Interviewer: The target is the glycogen accumulation regulator GarA: MILKLTPLIKGSGPSILLQRPIYLVGRHRECDLRLDLPKISRRHCCLALAYDRLFIRDLGSRNGVRVNGRDVAETQLFRGDEIAIGPLIFRVEEEIPRGASPSPASASRRTSASPQGADEPPEIDLVPLDDV

The starting antibody Fv, numbered sequentially along its heavy (H:) and light (L:) chains, is: VH: QVQLVQSGAEVKKPGASVKVSCKGSGYAFTEAIIHWVRQAPGQRLEWIGEIDVVDSDPYYNQKFKGRVTLTVDISASTAYMELSSLRSEDTAVYYCARNADGIVIFWYLGVWGQGTLVTVSS VL: DVVMTQSPLSLPVTPGEPASISCRSSQSLLSSVGLIELNWYLQKPGQSPQLLIYGASNRASGVPDRFSGSGSGTDFTLKISRVEAEDVGVYYCMQSLSAPWTFGQGTKVEIK

Here is the predicted structure of the unmutated complex.
Amino acid sequence: MILKLTPLIKGSGPSILLQRPIYLVGRHRECDLRLDLPKISRRHCCLALAYDRLFIRDLGSRNGVRVNGRDVAETQLFRGDEIAIGPLIFRVEEEIPRGASPSPASASRRTSASPQGADEPPEIDLVPLDDV
Amino acid sequence: QVQLVQSGAEVKKPGASVKVSCKGSGYAFTEAIIHWVRQAPGQRLEWIGEIDVVDSDPYYNQKFKGRVTLTVDISASTAYMELSSLRSEDTAVYYCARNADGIVIFWYLGVWGQGTLVTVSS
Amino acid sequence: DVVMTQSPLSLPVTPGEPASISCRSSQSLLSSVGLIELNWYLQKPGQSPQLLIYGASNRASGVPDRFSGSGSGTDFTLKISRVEAEDVGVYYCMQSLSAPWTFGQGTKVEIK
């Protein structure tokens, strides 16, 4: 499964594929996703992908990170979520593999009835601890 | 319209320094990173470095380490490139450039200054 | 540093005919987020360089559709479907994936 971030502001560019476990996001040249806007902090946020779960963590940015309109310090992201990294808005989408037919009933990897959150313990991936 | 306007041609002796200015107009100057590129006669383009205007934070091609200084004056909407200890091989046209509007995830030089010829001769 | 190699270095053309310029990089230009950081510029005689193509295949604003870019990995191509007299100048590829940003040697396109 490959997740992608699709810009929602027209003219902002193509979708961004997330195939590595950690991305540093910001204006600094050393960021994995480098964004050319002054309202983006040099080290703005971090994206962590572990076991088909995607997490976002604000790294003390000036203009923050929002998920579905809500300011967050750190949260899990799901397909269909809208994330704001400063002034840039993306939607989390799934790149559908060839031969893996998505059906309406196959949303079990996502909490289909409610966001129970009980099956996404953040501590299991401690991956971003040293990458901030 | 977005423009970058550079200072005029300079003639310098070996060992001297030169400071080239690059004034931006038609946009909020802090929106962009200003890059510097040079072209010696008959040679390919060569990237010197960049400066993140909002933080006044330069990054240099290591080839020029110790001889180049990039600065900005935000109130004057002007970036500067100073190159010291000039040699004859530093004779070149020096350009400033910035990313174009609206495509923030790709990195390219979309708007260029007109160039400043720096001639180093004895 | 990433080495950029263009061919041919000189390309005499007849107006109305197609032209093709090759650019090869010493390492892949695919970013960790799936973007290709390969750009093409034209420097007309006596002028500053101007952007033609970004991201290997995207035309910059105002660039005629006779210009197209393609390629991936380390091999890239700029094509002009029908060369016009105004297309003369030196064409450069540039990689913007890793610092220092580096340019090819240039390809001089001229009317024969």

Designer: All structures and binding outcomes here are computed predictions, not measurements.

Interviewer: What does H:E31I do?

Designer: The modelled interaction gets much stronger, and this becomes the working design. In CDR-H1, glutamate only grazes GarA's D36 and P38. Isoleucine rests against D36, and the backbones of H:A32 and H:I33 gain hydrogen bonds to it. Removing a negative charge probably lets the loop settle beside that aspartate.

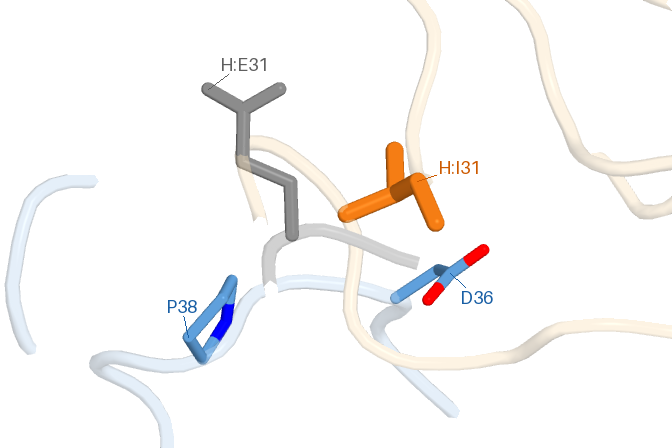
H:E31I beside GarA's D36 and P38, with the old side chain gray, the new one orange and target residues blue. Only one of the repeated predictions is pictured each time, with dashes for its possible hydrogen bonds; the discussion ignores those that don't recur across predictions.

Interviewer: And H:N99F, in CDR-H3?

Designer: Predicted binding is reduced, so asparagine stays. Its hydrogen bond to GarA's D36 gives way to a glancing contact. A phenyl ring cannot replace that polar interaction, which may explain the loss.

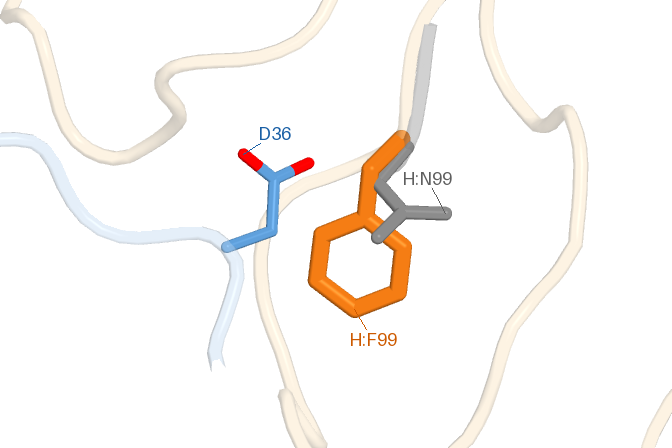
H:N99F beside GarA's D36.

Interviewer: What about H:I33F?

Designer: It scores above the working design and is carried forward. The backbone hydrogen bond and contact with GarA's D36 remain, while the ring also reaches R27 and R34. An aromatic face plausibly suits these long, flat-tipped arginines.

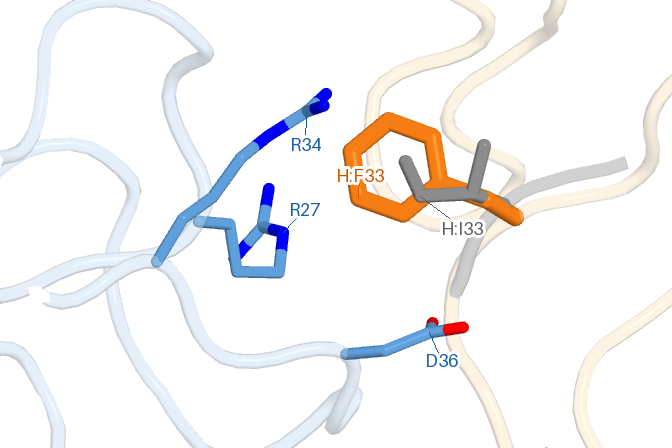
H:I33F with GarA's R27, R34 and D36.

Interviewer: How does H:W107M fare?

Designer: Predicted binding is essentially unchanged, and tryptophan stays. It lies along GarA's R34, L35 and D36 and hydrogen-bonds to the R34 backbone. Methionine still meets R34 and D36 without that bond, suggesting the bond is dispensable.

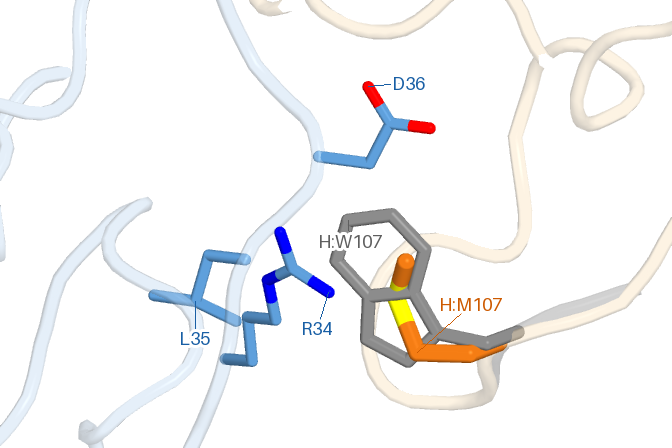
H:W107M with GarA's R34, L35 and D36.

Interviewer: What happens with H:Y59I/I103V/V104T?

Designer: The modelled interaction gets far weaker, and the edits are dropped. H:V104 has a backbone hydrogen bond with GarA's D36 and nestles against L37 and L88; the more polar threonine keeps only faint contacts. H:103 moves from the target's S12 to P87 and L88, while H:59 still meets R29. Losing valine's hydrophobic fit is a plausible cause, but no edit is isolated.

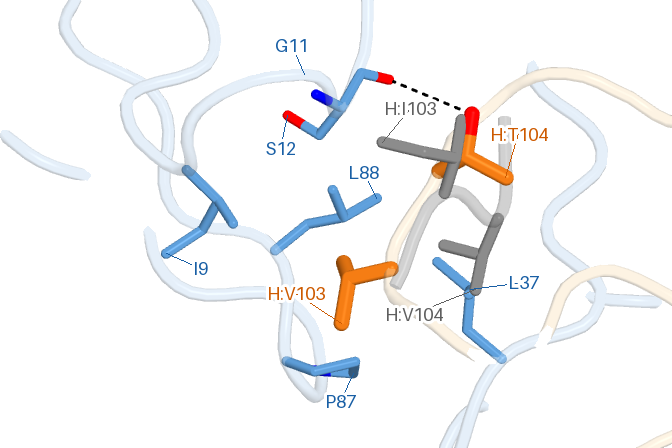
H:I103V/V104T near GarA's S12, L37, P87 and L88, with the old binder overlaid on the new pose.

Interviewer: And L:S32G, in CDR-L1?

Designer: It scores about level, so serine remains. Glycine loses contact with GarA's R20 but keeps the backbone hydrogen bond to Y23, which needs no side chain from the binder.

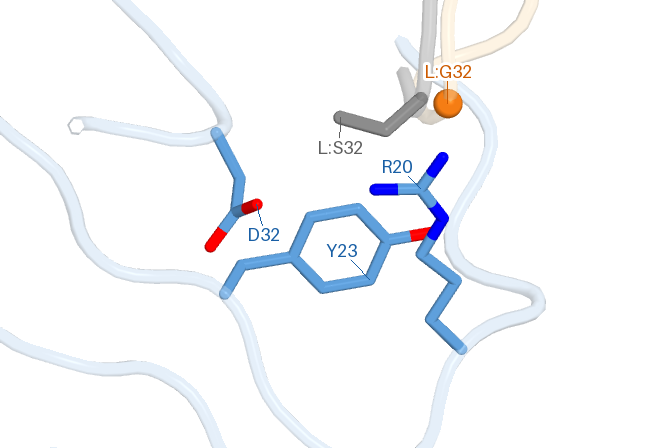
L:S32G with GarA's R20, Y23 and D32.

Interviewer: What of H:F29D/G102S/F106Y?

Designer: Predicted binding hardly moves, and none is kept. H:29 and H:102 have little target contact before or after, and tyrosine meets GarA's P14 as phenylalanine does. The pose shifts, and H:A32 and H:F33 lose their backbone bonds to the target's D36. New packing by H:N99 and H:I105 may compensate.

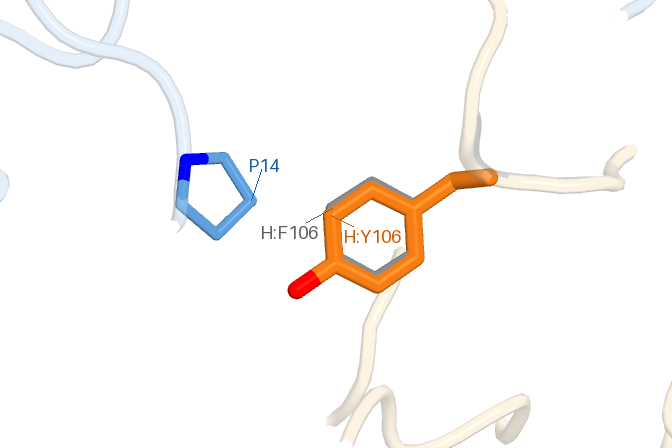
H:F106Y beside GarA's P14, with the old binder overlaid on the new pose.

Interviewer: How about H:D55Y/H:F106H/L:V33P?

Designer: By the model, this design is far less likely to bind, and it is set aside. At H:55, a salt bridge to GarA's R27 becomes uncharged contact with R27 and R42. Histidine at H:106 loses the target's P14. Proline at L:33 trades GarA's I16 for D32 and gains a backbone bond with L17. The lost charge pair and nonpolar contacts could each contribute.

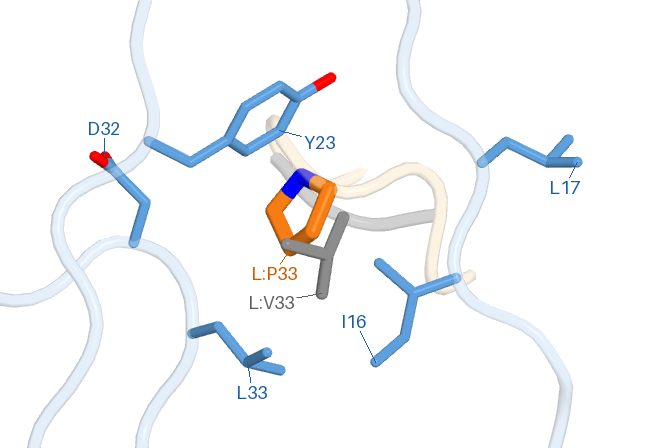
L:V33P among GarA's I16, L17, Y23, D32 and L33.

Interviewer: What does H:I31L change?

Designer: The modelled interaction is about as strong, and isoleucine stays. Leucine, similar in size and equally uncharged, sits against GarA's D36 just as isoleucine does.

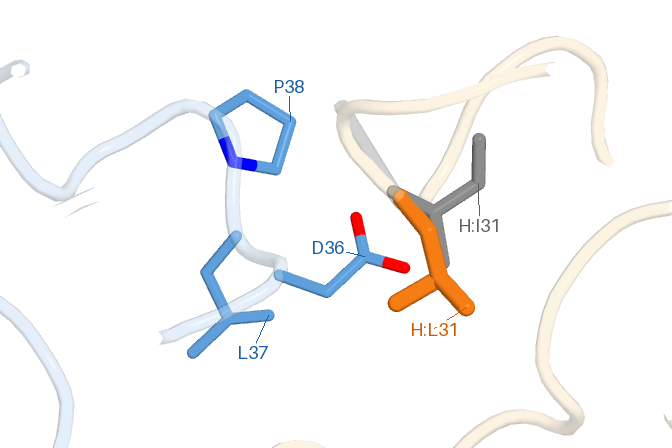
H:I31L near GarA's D36, L37 and P38.

Interviewer: And H:W107S?

Designer: It scores about the same and is not adopted. Serine gives up tryptophan's contacts with GarA's R34, L35 and D36, while H:I105 picks up L35 and L:V33 reaches the target's D32. Together with the methionine result, this suggests the large ring is not essential.

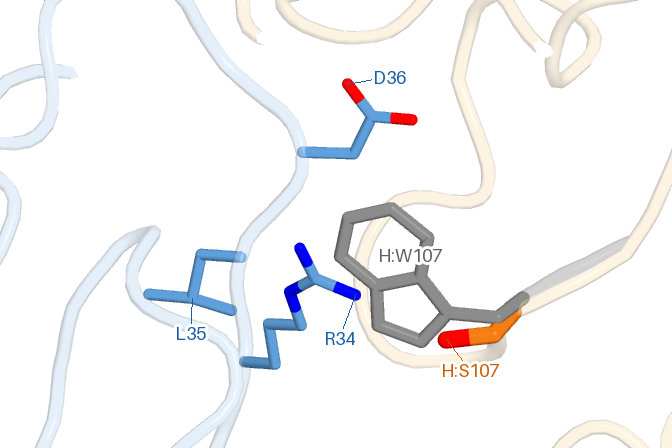
H:W107S with GarA's R34, L35 and D36.

Interviewer: What about H:I31F?

Designer: Predicted binding holds steady, so isoleucine remains. Phenylalanine only brushes GarA's D36 and P38, yet does as well as isoleucine and leucine. The gain at H:31 therefore seems to come from removing glutamate more than from a particular fit.

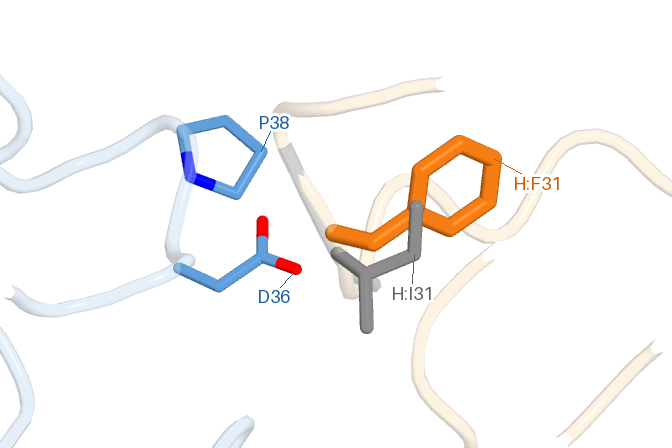
H:I31F beside GarA's D36 and P38.

Interviewer: How does H:V54Q/H:N99K/L:S32P compare?

Designer: It scores below the working design and is discarded. Glutamine keeps valine's contacts with GarA's R27 and P38, and proline keeps serine's while adding D32. Lysine touches the target's D36 but, despite its opposite charge, loses asparagine's hydrogen bond. That echoes H:N99F, though the other edits and a shifted pose leave the cause open.

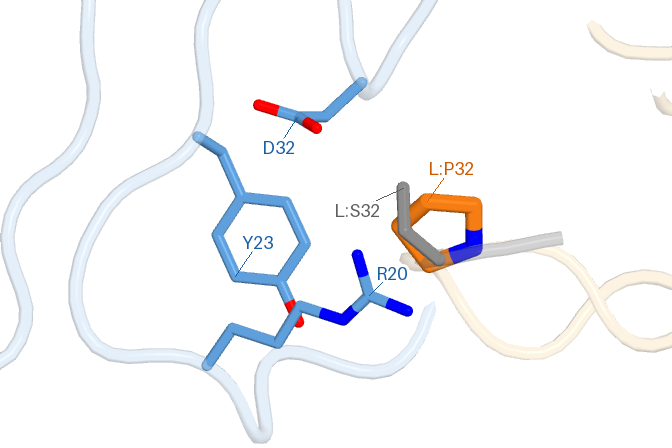
L:S32P with GarA's R20, Y23 and D32.

Interviewer: What comes of H:T30N/I105L/F106L?

Designer: Predicted binding is improved, making this the working design. Where H:I105 meets GarA's P14, leucine reaches P7, G13 and F90. H:L106 still covers P14, and H:30 stays peripheral. H:V104 gains a backbone bond with the target's S12, and L:L35 gains contact with I16. Leucine's different branching may suit the largely nonpolar patch facing H:105, but the credit belongs to the edits jointly.

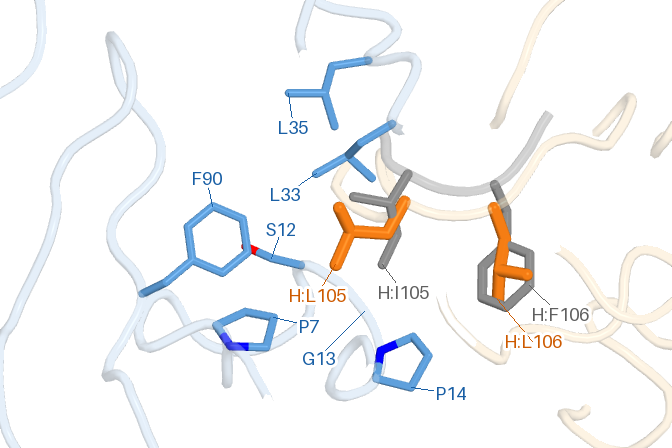
H:I105L/F106L near GarA's P7, G13, P14 and F90.

Interviewer: And H:N30S/L:V33L/L:A99G?

Designer: The model finds it about equally likely to bind, and the working design stands. Leucine preserves valine's contacts with GarA's I16, Y23 and L33 and its backbone bond with L17. The other edited positions have little target contact either way.

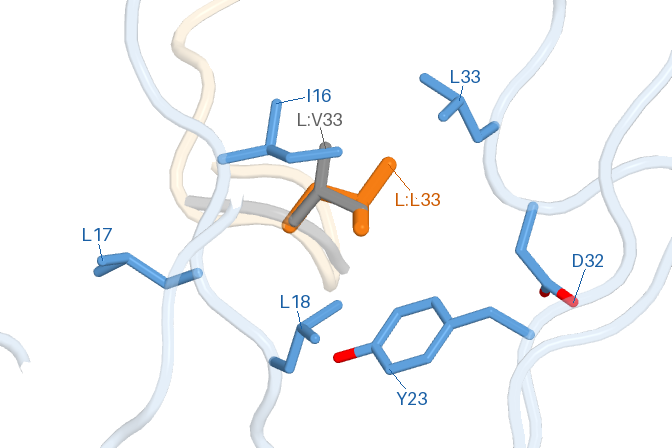
L:V33L among GarA's I16, L17, Y23 and L33.

Interviewer: What does H:N30S/H:I31F/L:L35D do?

Designer: The modelled interaction gets weaker, so these edits are left out. L:L35 lies against GarA's P14 and I16, whereas aspartate merely skims P14 and S15. H:30 stays marginal, and H:31 loosens its contact with the target's D36. Both heavy-chain edits appear in earlier designs that score level, so suspicion falls on placing a charge against a nonpolar surface, though that edit is not isolated.

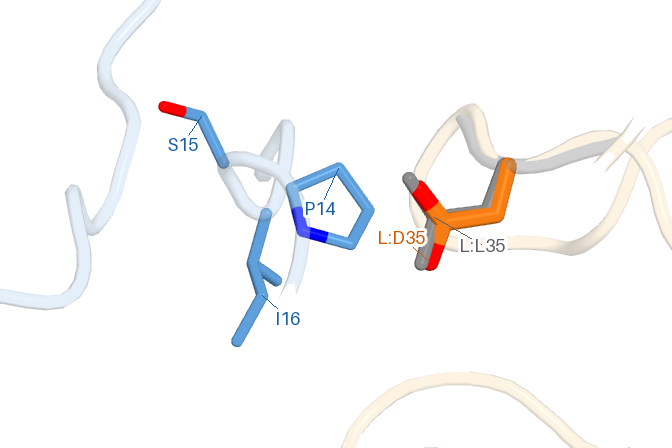
L:L35D beside GarA's P14, S15 and I16.

Interviewer: Which design is best overall?

Designer: The one carrying H:T30N/E31I/I33F/I105L/F106L, which scores far above the start and has a confidently predicted interface: VH: QVQLVQSGAEVKKPGASVKVSCKGSGYAFNIAFIHWVRQAPGQRLEWIGEIDVVDSDPYYNQKFKGRVTLTVDISASTAYMELSSLRSEDTAVYYCARNADGIVLLWYLGVWGQGTLVTVSS VL: DVVMTQSPLSLPVTPGEPASISCRSSQSLLSSVGLIELNWYLQKPGQSPQLLIYGASNRASGVPDRFSGSGSGTDFTLKISRVEAEDVGVYYCMQSLSAPWTFGQGTKVEIK

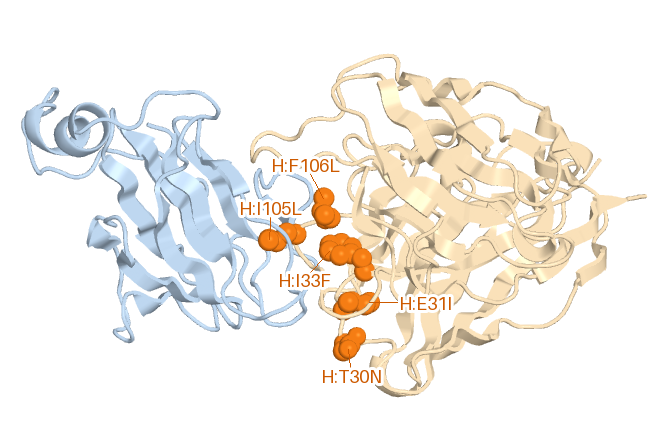
The whole final complex, with GarA pale blue, the binder pale orange and side chains that differ from the start as orange spheres.

Interviewer: What does GarA want from a binder?

Designer: Around GarA's D36, the predictions favor an uncharged, hydrophobic residue at H:31, an aromatic ring at H:33 and a hydrogen-bonding asparagine at H:99. Single edits support each of these.

The rest is inferred from contacts and combined edits. Acidic H:E50, H:D52, H:D55 and H:D57 pair with the target's arginines R27, R29, R34 and R42. Nonpolar side chains suit the remaining surface: valine at H:104 against GarA's L37 and L88, leucines at H:105 and H:106 near P7, F90 and P14, and aliphatic residues at L:33 and L:35 around I16. H:107 and L:32 tolerate smaller side chains.

The predictions argue against glutamate at H:31 and phenylalanine at H:99 and, less certainly, against removing the acid at H:55 or putting polar or charged groups at H:104 and L:35.